# Reshaping an antibody interface against a bacterial GTP cyclohydrolase

The starting design was an antibody Fv, a pair of heavy and light variable domains, set against a bacterial GTP cyclohydrolase.

Target: MFLIELTYIRDLAYIDSLLRAHNAFLQQHYDAGHFLFSGRKVPREGGLIVANFSSLQAAHEAIQQDPFYQYGAAEYRFIEFAPTRVHPDAQQQFEHVVNNN

Starting design: VH: EVQLVESGGGLIQPGGSLRLSCAASGLTLSKHYMHWVRQAPGKGLEWVSVLLNSGFAKYADSVKGRFTISRNNSKNTLYLQMNSLRAEDTAIYYCARGYKGGLDSWGQGTLVTVSS VL: DIQMTQSPSSVSASVGDRVTITCRASQGILDNLAWYQQKPGKAPQLLIYAGSKLQSGVPPRFSGSGSGTDFTLTITSLQPEDFASYYCQQLLRKTPPTFGGGTKVEIK

Backbone model:
């Protein structure tokens, strides 16, 4: 699993001009089962995506489809992690990504 | 203060190999996009390669399969491994940092001459 | 790939002159364009990023304008230290970040 952090490097007007295309990119990867949830940072300085990819290579290839990447609107940091615990109320939704000890 | 210092250039015959180094101070290489750009004598600038902060690499078509960009984080040093060198690879090679939509810090360059 | 057509290839000018250099992208790049100055035997230096934003320490006589495909670098009052070569570069990440062919500004 990956935590993908986006940090905006352009002003919010520039970000907003790409937002429709960025949301379409997000939806494509939600539909493919790659993205689990995502949101804006507070304050609005970037975003976070929790993603299920098999490798860093695959995560990078996906991010190259992001209009925020393509037009230099954000910088990206990838943190790989192995989920080992999930809240019981979300157990069904995440059972395919949690690695039990 | 950011400083980038290239080394490892020299004279080599076609088909040979060289490894260029770019020692950095005043920045952490693994936090930035790092580029190699070359300039043939009397010619313009040509982009060669980038190493993303994640370790993902991209290359110009003219060098794909022959050149490899990498870094050593503990030495804070960027590398360009150049194999199967050709006469058209003769150039000054610069390392540069990508920041805010430009290459804002450059090294002094190192000369590579590929000649029979 | 995106071709960057830079013109003129050279210009002869006097101190105090206004110099204009143009750069055209073969595809739309929004404002993802940088300008560089390179003096003989020296590395390039960033002048302008994001089409029009002045890099720190660059004199205000330098300005960049344009968006989309057509971009201009202007020097409003040429100084002796401005005799150099100038390059544009597009910085879209979906393609190789290509340079223009360069413009040499020479003293008349």
């Amino acid at each position: 699993m990956f935590l993908i952090e986006l940090t905006y490097i352009r002003d919010l007007a520039y970000i907003d001009s790409l937002l429709r295309a960025h949301n379409a990119f997000l939806q494509q990867h939600y539909d493919a089962g790659h993205f689990l949830f995502s949101g804006r940072k507070v304050p609005r300085e970037g975003g976070l995506i929790v993603a299920n990819f098999s490798s860093l290579q695959a995560a990078h290839e996906a991010i190259q489809q992001d209009p925020f990447y393509q037009y230099g609107a954000a910088e990206y940091r990838f943190i790989e992690f192995a989920p080992t615990r999930v809240h019981p109320d979300a157990q069904q939704q995440f059972e395919h990504v949690v690695n039990n000890n | 203060e950011v400083q980038l210092v290239e080394s490892g250039g020299g004279l080599i015959q076609p088909g040979g190999s060289l490894r260029l180094s770019c020692a950095a101070s005043g920045l952490t290489l693994s936090k930035h996009y790092m580029h190699w750009v070359r300039q043939a004598p009397g010619k313009g600038l040509e982009w060669v390669s980038v190493l993303l902060n994640s370790g993902f690499a991209k290359y110009a078509d003219s060098v794909k399969g022959r050149f490899t960009i990498s870094r050593n984080n503990s030495k804070n040093t960027l590398y360009l491994q150049m194999n199967s060198l050709r006469a058209e690879d003769t150039a000054i090679y610069y390392c540069a940092r990508g920041y805010k939509g430009g290459l804002d810090s450059w090294g002094q360059g190192t000369l590579v001459t590929v000649s029979s | 790939d995106i071709q960057m057509t830079q013109s003129p290839s050279s210009v002869s000018a006097s101190v105090g002159d206004r110099v204009t250099i143009t750069c055209r992208a073969s595809q739309g790049i929004l404002d993802n364009l940088a300008w560089y100055q390179q003096k003989p035997g020296k590395a390039p230096q960033l002048l302008i990023y994001a089409g029009s934003k002045l890099q720190s320490g660059v004199p205000p006589r330098f300005s960049g304008s344009g968006s989309g495909t057509d971009f201009t670098l202007t020097i409003t009052s040429l100084q002796p230290e401005d005799f150099a070569s100038y390059y544009c570069q597009q910085l879209l990440r979906k393609t190789p970040p290509t340079f223009g062919g360069g413009t040499k500004v020479e003293i008349k």

Numbering runs sequentially along each chain. All structures and binding effects described here came from computation, not experiment.

In CDR-H2, heavy Asn53 hydrogen-bonded to the backbone of target Tyr76, heavy Ser54 met target His60 and Phe78, and heavy Phe56 lay against the target helix bearing Gln57, His60 and Gln64. In CDR-L1, light Leu30, Asp31 and Asn32 together engaged target Arg10, Tyr14 and Tyr71. In CDR-L3, light Leu92, Arg93 and Lys94 ran along target Tyr69 to Gly72.

Each step applied one or more swaps to the template, the best design up to that point.

## Step 1

With heavy p.Lys100Val, light p.Ala50Trp and light p.Arg93Met, predicted binding was stronger than in the template. Light Trp50 in CDR-L2 packed against target Arg10, which alanine had only grazed; an indole offers arginine a broad, electron-rich face. Light Met93 gave up arginine's contacts with target Gly72 and Ala74, but kept those with Tyr69 and the Gln70 backbone and added a backbone hydrogen bond to Tyr69. Heavy position 100 in CDR-H3 made no lasting contact either way. The swaps shared the credit, and all were carried forward.

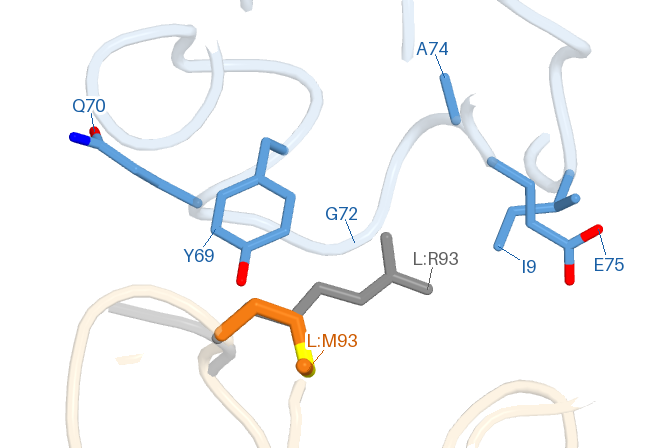
Light p.Arg93Met near target Tyr69, Gln70, Gly72 and Ala74, with the old side chain gray, the new one orange and target residues blue. Each close-up shows one of several predicted models, with close polar atoms joined by dashes; the text follows the consensus of the predictions, so the two can differ.

## Step 2

With light p.Leu30Ile, p.Asp31Gln and p.Asn32Val, the binder was predicted to bind far less tightly, and its placement became uncertain. Neutral glutamine could not reproduce the salt bridge to target Arg10, nor valine the side-chain hydrogen bond to target Tyr14. Isoleucine also reshaped the group resting on target Tyr14 and Tyr71. Any of these might have contributed.

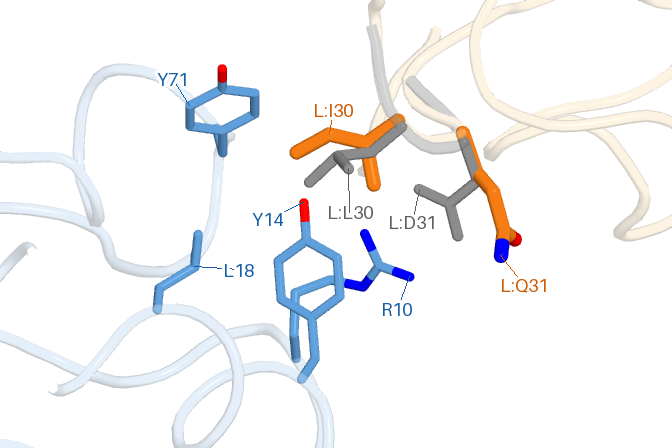
Light p.Leu30Ile and p.Asp31Gln, overlaid on the earlier pose, near target Arg10, Tyr14 and Tyr71.

## Step 3

Heavy p.Tyr33Leu, heavy p.Asn53Asp and light p.Lys94Thr yielded a much weaker modelled grip, with no reliable binding position. Heavy Tyr33 in CDR-H1 had only brushed target Tyr69. Aspartate lacked the donor group that heavy Asn53 may have offered the target Tyr76 backbone, and threonine lacked the reach of light Lys94 along target Gln70. These effects could not be separated.

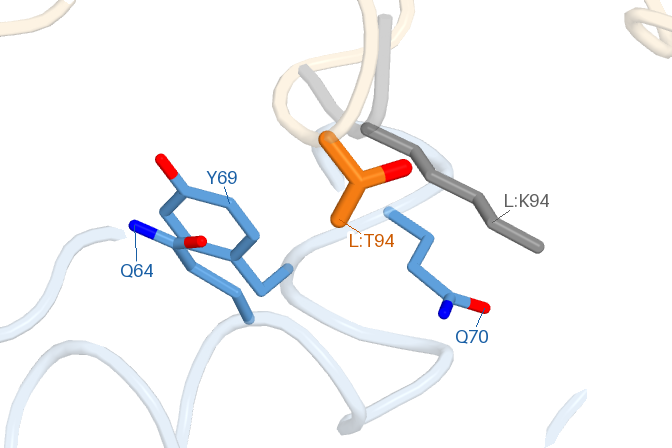
Light p.Lys94Thr near target Gln64, Tyr69 and Gln70.

## Step 4

Light p.Asn32Tyr, set against the template, left the template far ahead in predicted binding. The small amide had hydrogen-bonded to target Tyr14. The variant could not be placed with confidence, suggesting that a bulky ring did not fit this polar site.

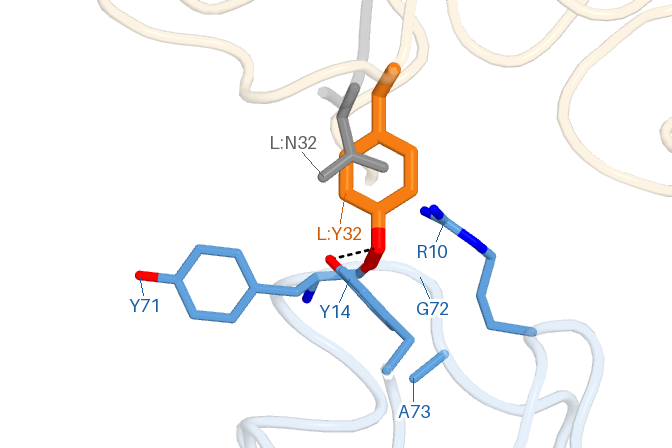
Light p.Asn32Tyr near target Arg10, Tyr14 and Tyr71.

## Step 5

In the heavy p.Ser54Asp variant, computed binding was about as strong as in the template. Aspartate kept the hydrogen bond to target His60 but lost the packing on target Phe78, and neighbouring heavy Asn53 lost its bond to target Tyr76. The charge brought no evident net benefit, and serine stayed.

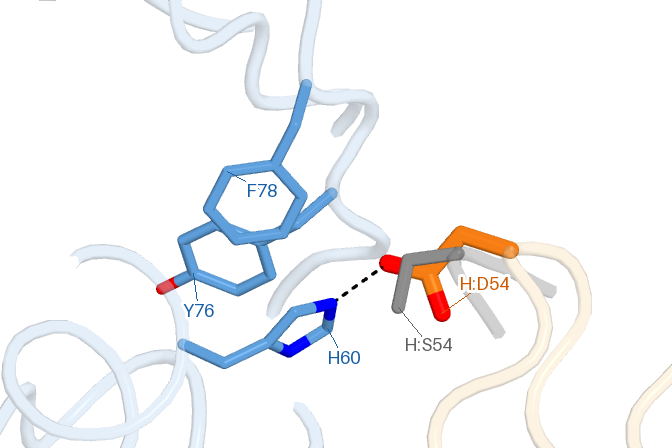
Heavy p.Ser54Asp near target His60, Tyr76 and Phe78.

## Step 6

With light p.Met93Ile, the binder appeared in the model to bind far less tightly and had no dependable orientation. Methionine had lain against target Tyr69 while its backbone paired with target Gln70. Isoleucine is also hydrophobic, but branches next to the backbone and may have disturbed that pairing.

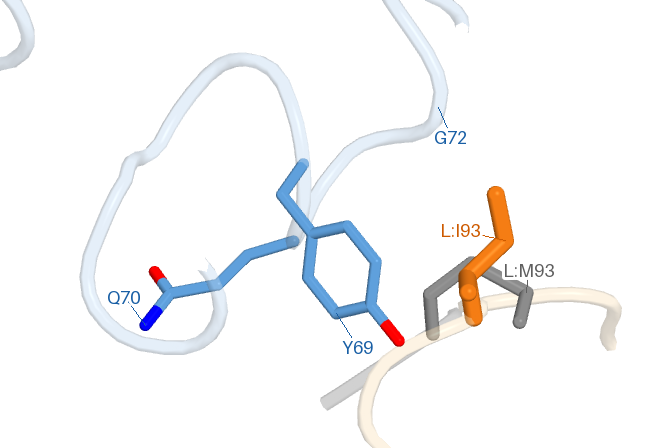
Light p.Met93Ile near target Tyr69, Gln70 and Gly72.

## Step 7

Light p.Ala51 replacing glycine (p.Gly51Ala), together with light p.Trp50Ala, yielded a far looser predicted grip and an unresolved placement. The ring covering target Arg10 was gone, while light Gly51 had made no persistent contact. The starting design had tolerated light Ala50, however, so restricting the flexible glycine may also have mattered.

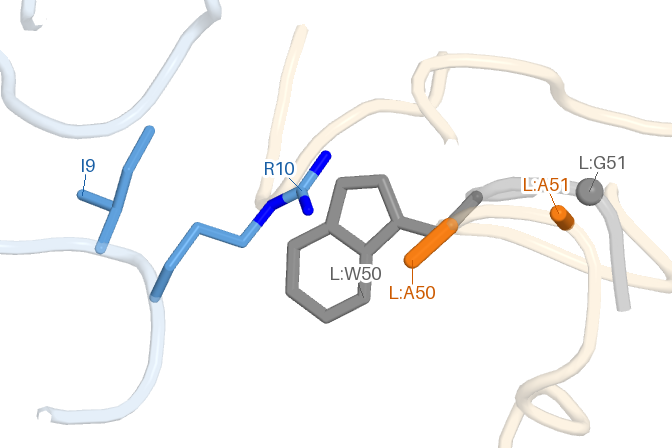
Light p.Trp50Ala and p.Gly51Ala near target Ile9 and Arg10.

## Step 8

For light p.Met93Tyr, the computed advantage lay heavily with the template, and no trustworthy arrangement emerged. Arginine and methionine had both fitted beside target Tyr69 and Gln70, whereas isoleucine and tyrosine had not. The site therefore seemed to need a slender, flexible side chain.

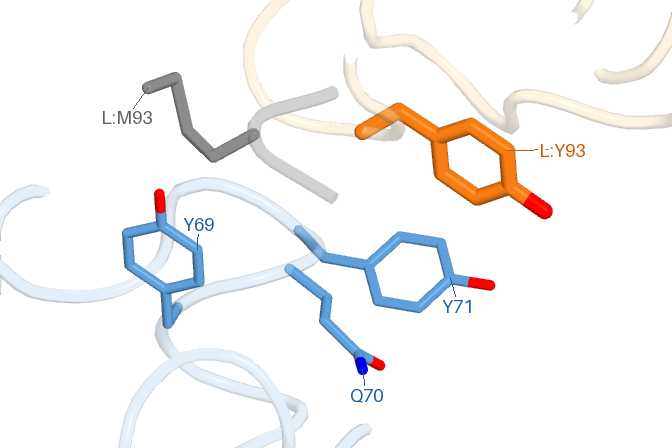
Light p.Met93Tyr, overlaid on the earlier pose, near target Tyr69, Gln70 and Tyr71.

## Step 9

In the heavy p.Phe56Val variant, predicted binding was far weaker than in the template, with the docking left in doubt. Phenylalanine had spanned target Gln57, His60 and Gln64 along one helix face. Valine remained nonpolar but was probably too small to cover that surface.

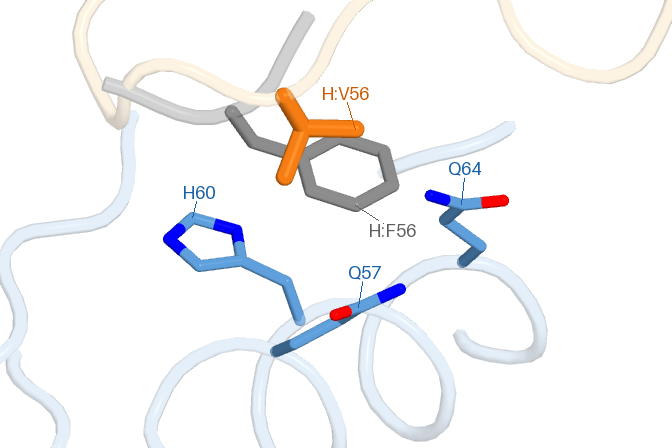
Heavy p.Phe56Val near target Gln57, His60 and Gln64.

## Step 10

With light p.Asp31Glu and p.Met93Tyr, the binder was expected to bind much less tightly, and no credible complex formed. Glutamate kept the charge that had paired with target Arg10, on a longer arm. Since light Tyr93 alone had caused a similar loss, little could be learned about glutamate.

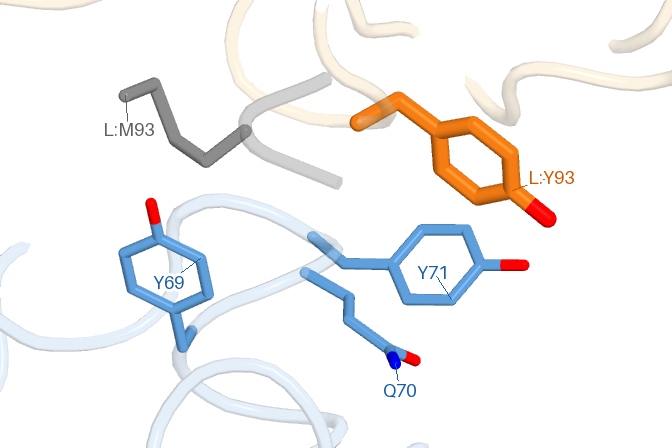
Light p.Met93Tyr, overlaid on the earlier pose, near target Tyr69, Gln70 and Tyr71.

## Step 11

Heavy p.Phe56Ser yielded a binder predicted to grip far less firmly, with no well-defined position. A small polar group served the helix at target Gln57, His60 and Gln64 no better than valine had, which pointed to a need for the ring's broad surface.

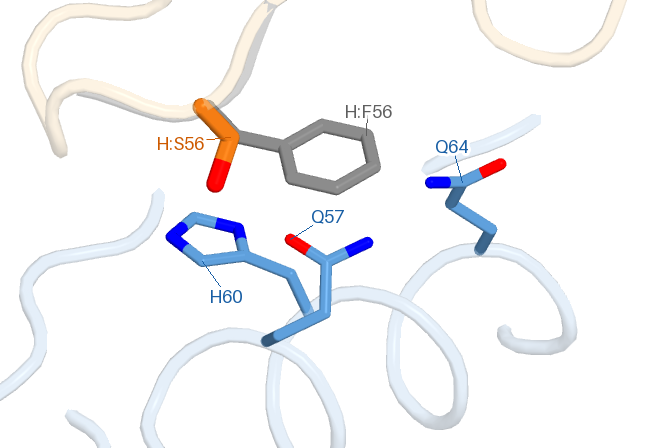
Heavy p.Phe56Ser, overlaid on the earlier pose, near target Gln57, His60 and Gln64.

## Step 12

For heavy p.Gly102Pro, the predicted binding advantage went to the variant. Neither residue held a contact with the target. Nearby heavy Tyr99, however, now packed on target Ile9 and Glu75 and hydrogen-bonded to Glu75, while heavy Leu52 slipped off target Tyr69. Proline may have stiffened CDR-H3 in a useful shape. It joined the template.

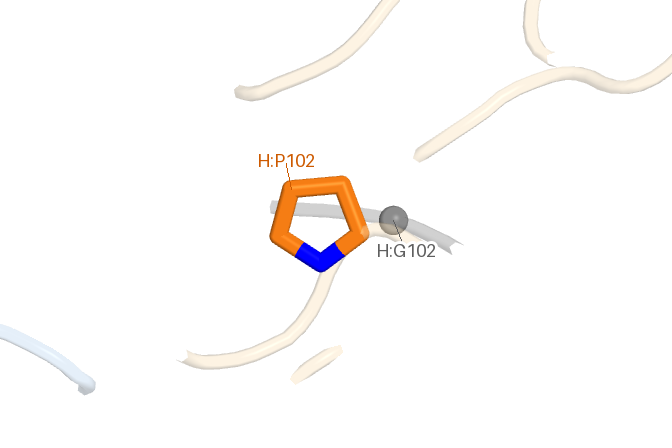
Heavy p.Gly102Pro, with no target residue close enough to be drawn.

## Step 13

In the light p.Thr95Gly variant, modelled binding was stronger than in the template. This CDR-L3 position also lay off the interface. Heavy Leu52 returned to target Tyr69, heavy Phe56 reached target Glu61, and heavy Lys58 hydrogen-bonded to target Gln64, although light Lys94 lost a hydrogen bond to target Tyr71. Glycine's freedom perhaps let the loops settle, and the swap was kept.

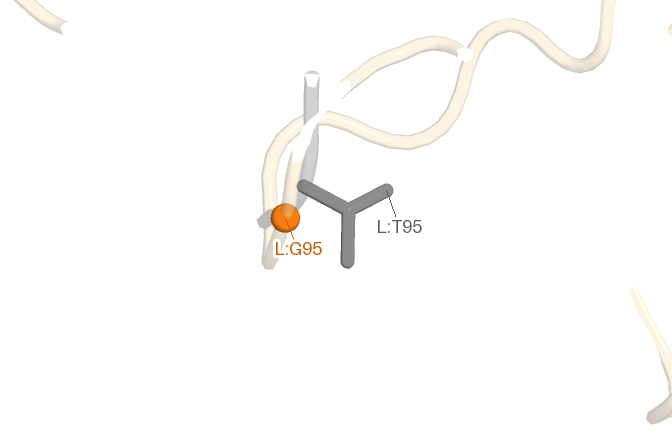
Light p.Thr95Gly, with no target residue close enough to be drawn.

## Step 14

With heavy p.Tyr33Phe, light p.Gly28Ala and light p.Leu92Val, the binder was predicted to bind less tightly. Heavy Phe33 packed more fully on target Tyr69, light Ala28 skimmed target Tyr71 as glycine had, and light Val92 still rested on Tyr71. Heavy Ser54 lost its contact with target Phe78. These modest shifts did not clearly explain the decline, and the template stood.

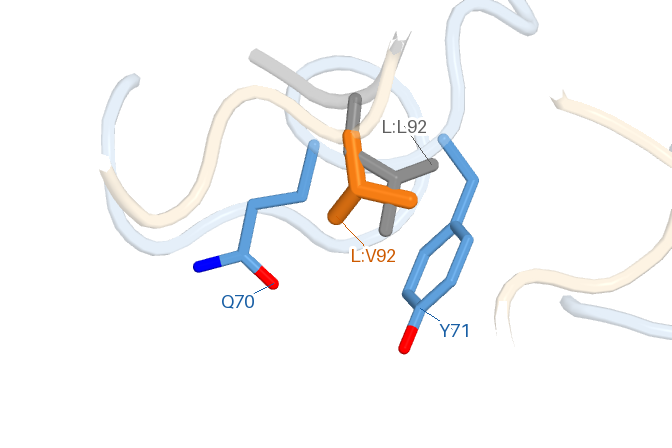
Light p.Leu92Val near target Gln70 and Tyr71.

## Step 15

Heavy p.Val100Trp and light p.Leu30Val yielded a weaker computed grip than the template's. Heavy Val100 had by now settled on target Ile9 and Gly72. Tryptophan kept Ile9 and hydrogen-bonded to target Glu75, but heavy Tyr99 lost its hold on Glu75, suggesting competition, and heavy Phe56 left target Glu61. The shorter light Val30 touched target Tyr71 but no longer Tyr14. Neither swap was kept.

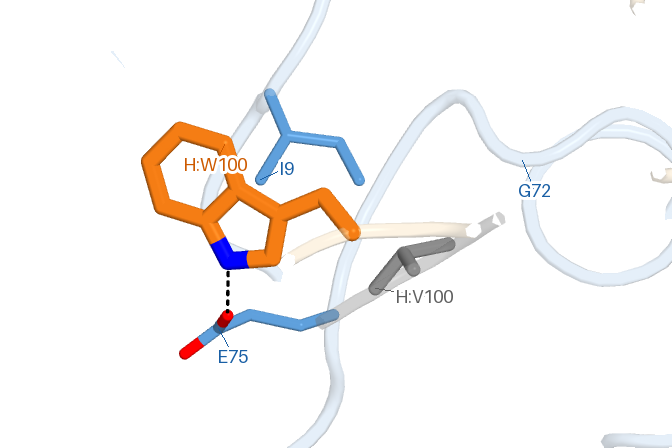
Heavy p.Val100Trp near target Ile9, Gly72 and Glu75.

## Step 16

For heavy p.Leu52Glu with light p.Leu92Ser, predicted binding favored the variant over the template. Heavy Glu52 preserved leucine's packing on target Tyr69 and added hydrogen bonds to target His60 and Tyr69, both potential donors for a carboxylate. Heavy Ser54 released His60, and heavy Phe56 lost target Glu61.

Light Ser92 withdrew from target Tyr71 and only grazed Gln70, perhaps making room, since light Asn32 and Lys94 gained hydrogen bonds to Tyr71's backbone and to Tyr71, respectively. Heavy Val100 also reached target Glu75. Both swaps were carried forward, their contributions unseparated.

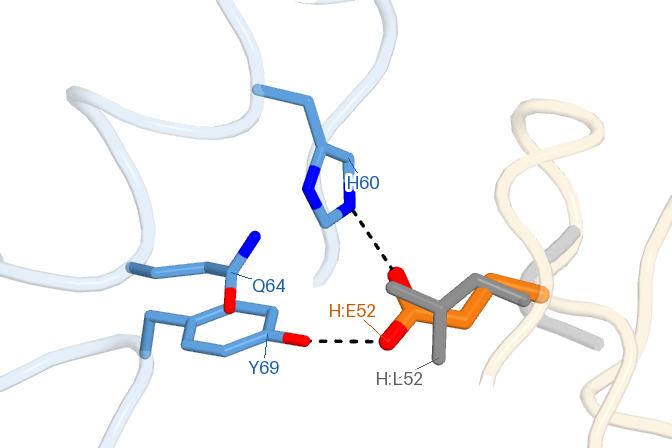
Heavy p.Leu52Glu near target His60, Gln64 and Tyr69.

## Step 17

With heavy p.Ser54Lys, heavy p.Phe56His and light p.Leu30Met, predicted binding was far weaker than in the template, and the placement was unreliable. Lysine put a long cation where serine had touched target Phe78, histidine offered the target helix a smaller, more polar ring, and methionine altered the packing on target Tyr14 and Tyr71. The loss fitted the earlier sensitivity of heavy position 56, without isolating it.

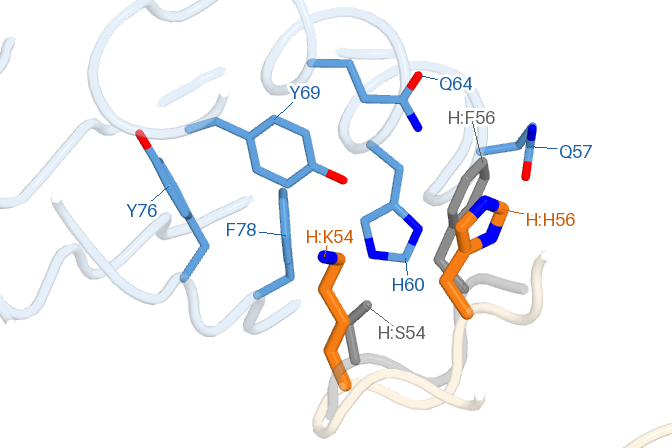
Heavy p.Ser54Lys and p.Phe56His near target Gln57, His60, Gln64 and Phe78.

## The resulting design

The best design came from step 16, with a confidently modelled interface and far better predicted binding than the start. It carried heavy p.Leu52Glu, p.Lys100Val and p.Gly102Pro, and light p.Ala50Trp, p.Leu92Ser, p.Arg93Met and p.Thr95Gly.

Final design: VH: EVQLVESGGGLIQPGGSLRLSCAASGLTLSKHYMHWVRQAPGKGLEWVSVLENSGFAKYADSVKGRFTISRNNSKNTLYLQMNSLRAEDTAIYYCARGYVGPLDSWGQGTLVTVSS VL: DIQMTQSPSSVSASVGDRVTITCRASQGILDNLAWYQQKPGKAPQLLIYWGSKLQSGVPPRFSGSGSGTDFTLTITSLQPEDFASYYCQQLSMKGPPTFGGGTKVEIK

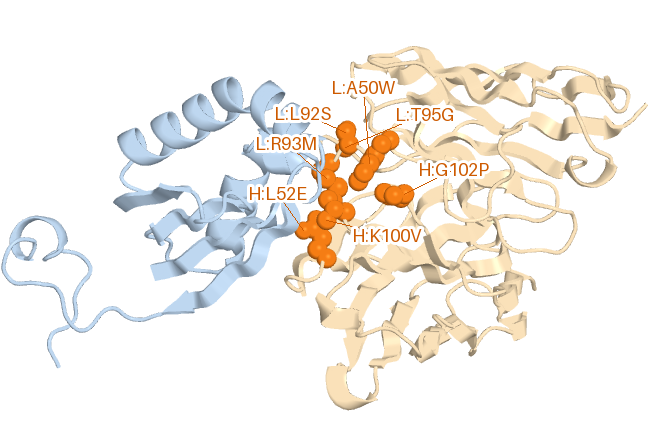
The whole final complex, with the target pale blue, the binder pale orange and side chains differing from the start as orange spheres.

## What the target wanted

Single swaps gave the clearest lessons. The predictions favored phenylalanine at heavy 56 across the target's Gln57, His60 and Gln64; a slender side chain at light 93 beside target Tyr69 and Gln70; and a small amide at light 32 between target Tyr14 and Tyr71. They also favored heavy Pro102 and light Gly95, which apparently positioned their neighbours, including heavy Tyr99 on target Ile9 and Glu75.

On less direct evidence, they favored an acid at light 31 and an indole at light 50 around target Arg10, and glutamate at heavy 52 for target His60 and Tyr69. Light Leu30 and Lys94 at target Tyr71, heavy Asn53 at the target Tyr76 backbone, and a compact heavy Val100 on target Ile9 completed the preferred interface.

The changes to avoid, according to the predictions, were shrinking heavy 56, putting a β-branched or aromatic residue at light 93, and crowding light 32 with a ring.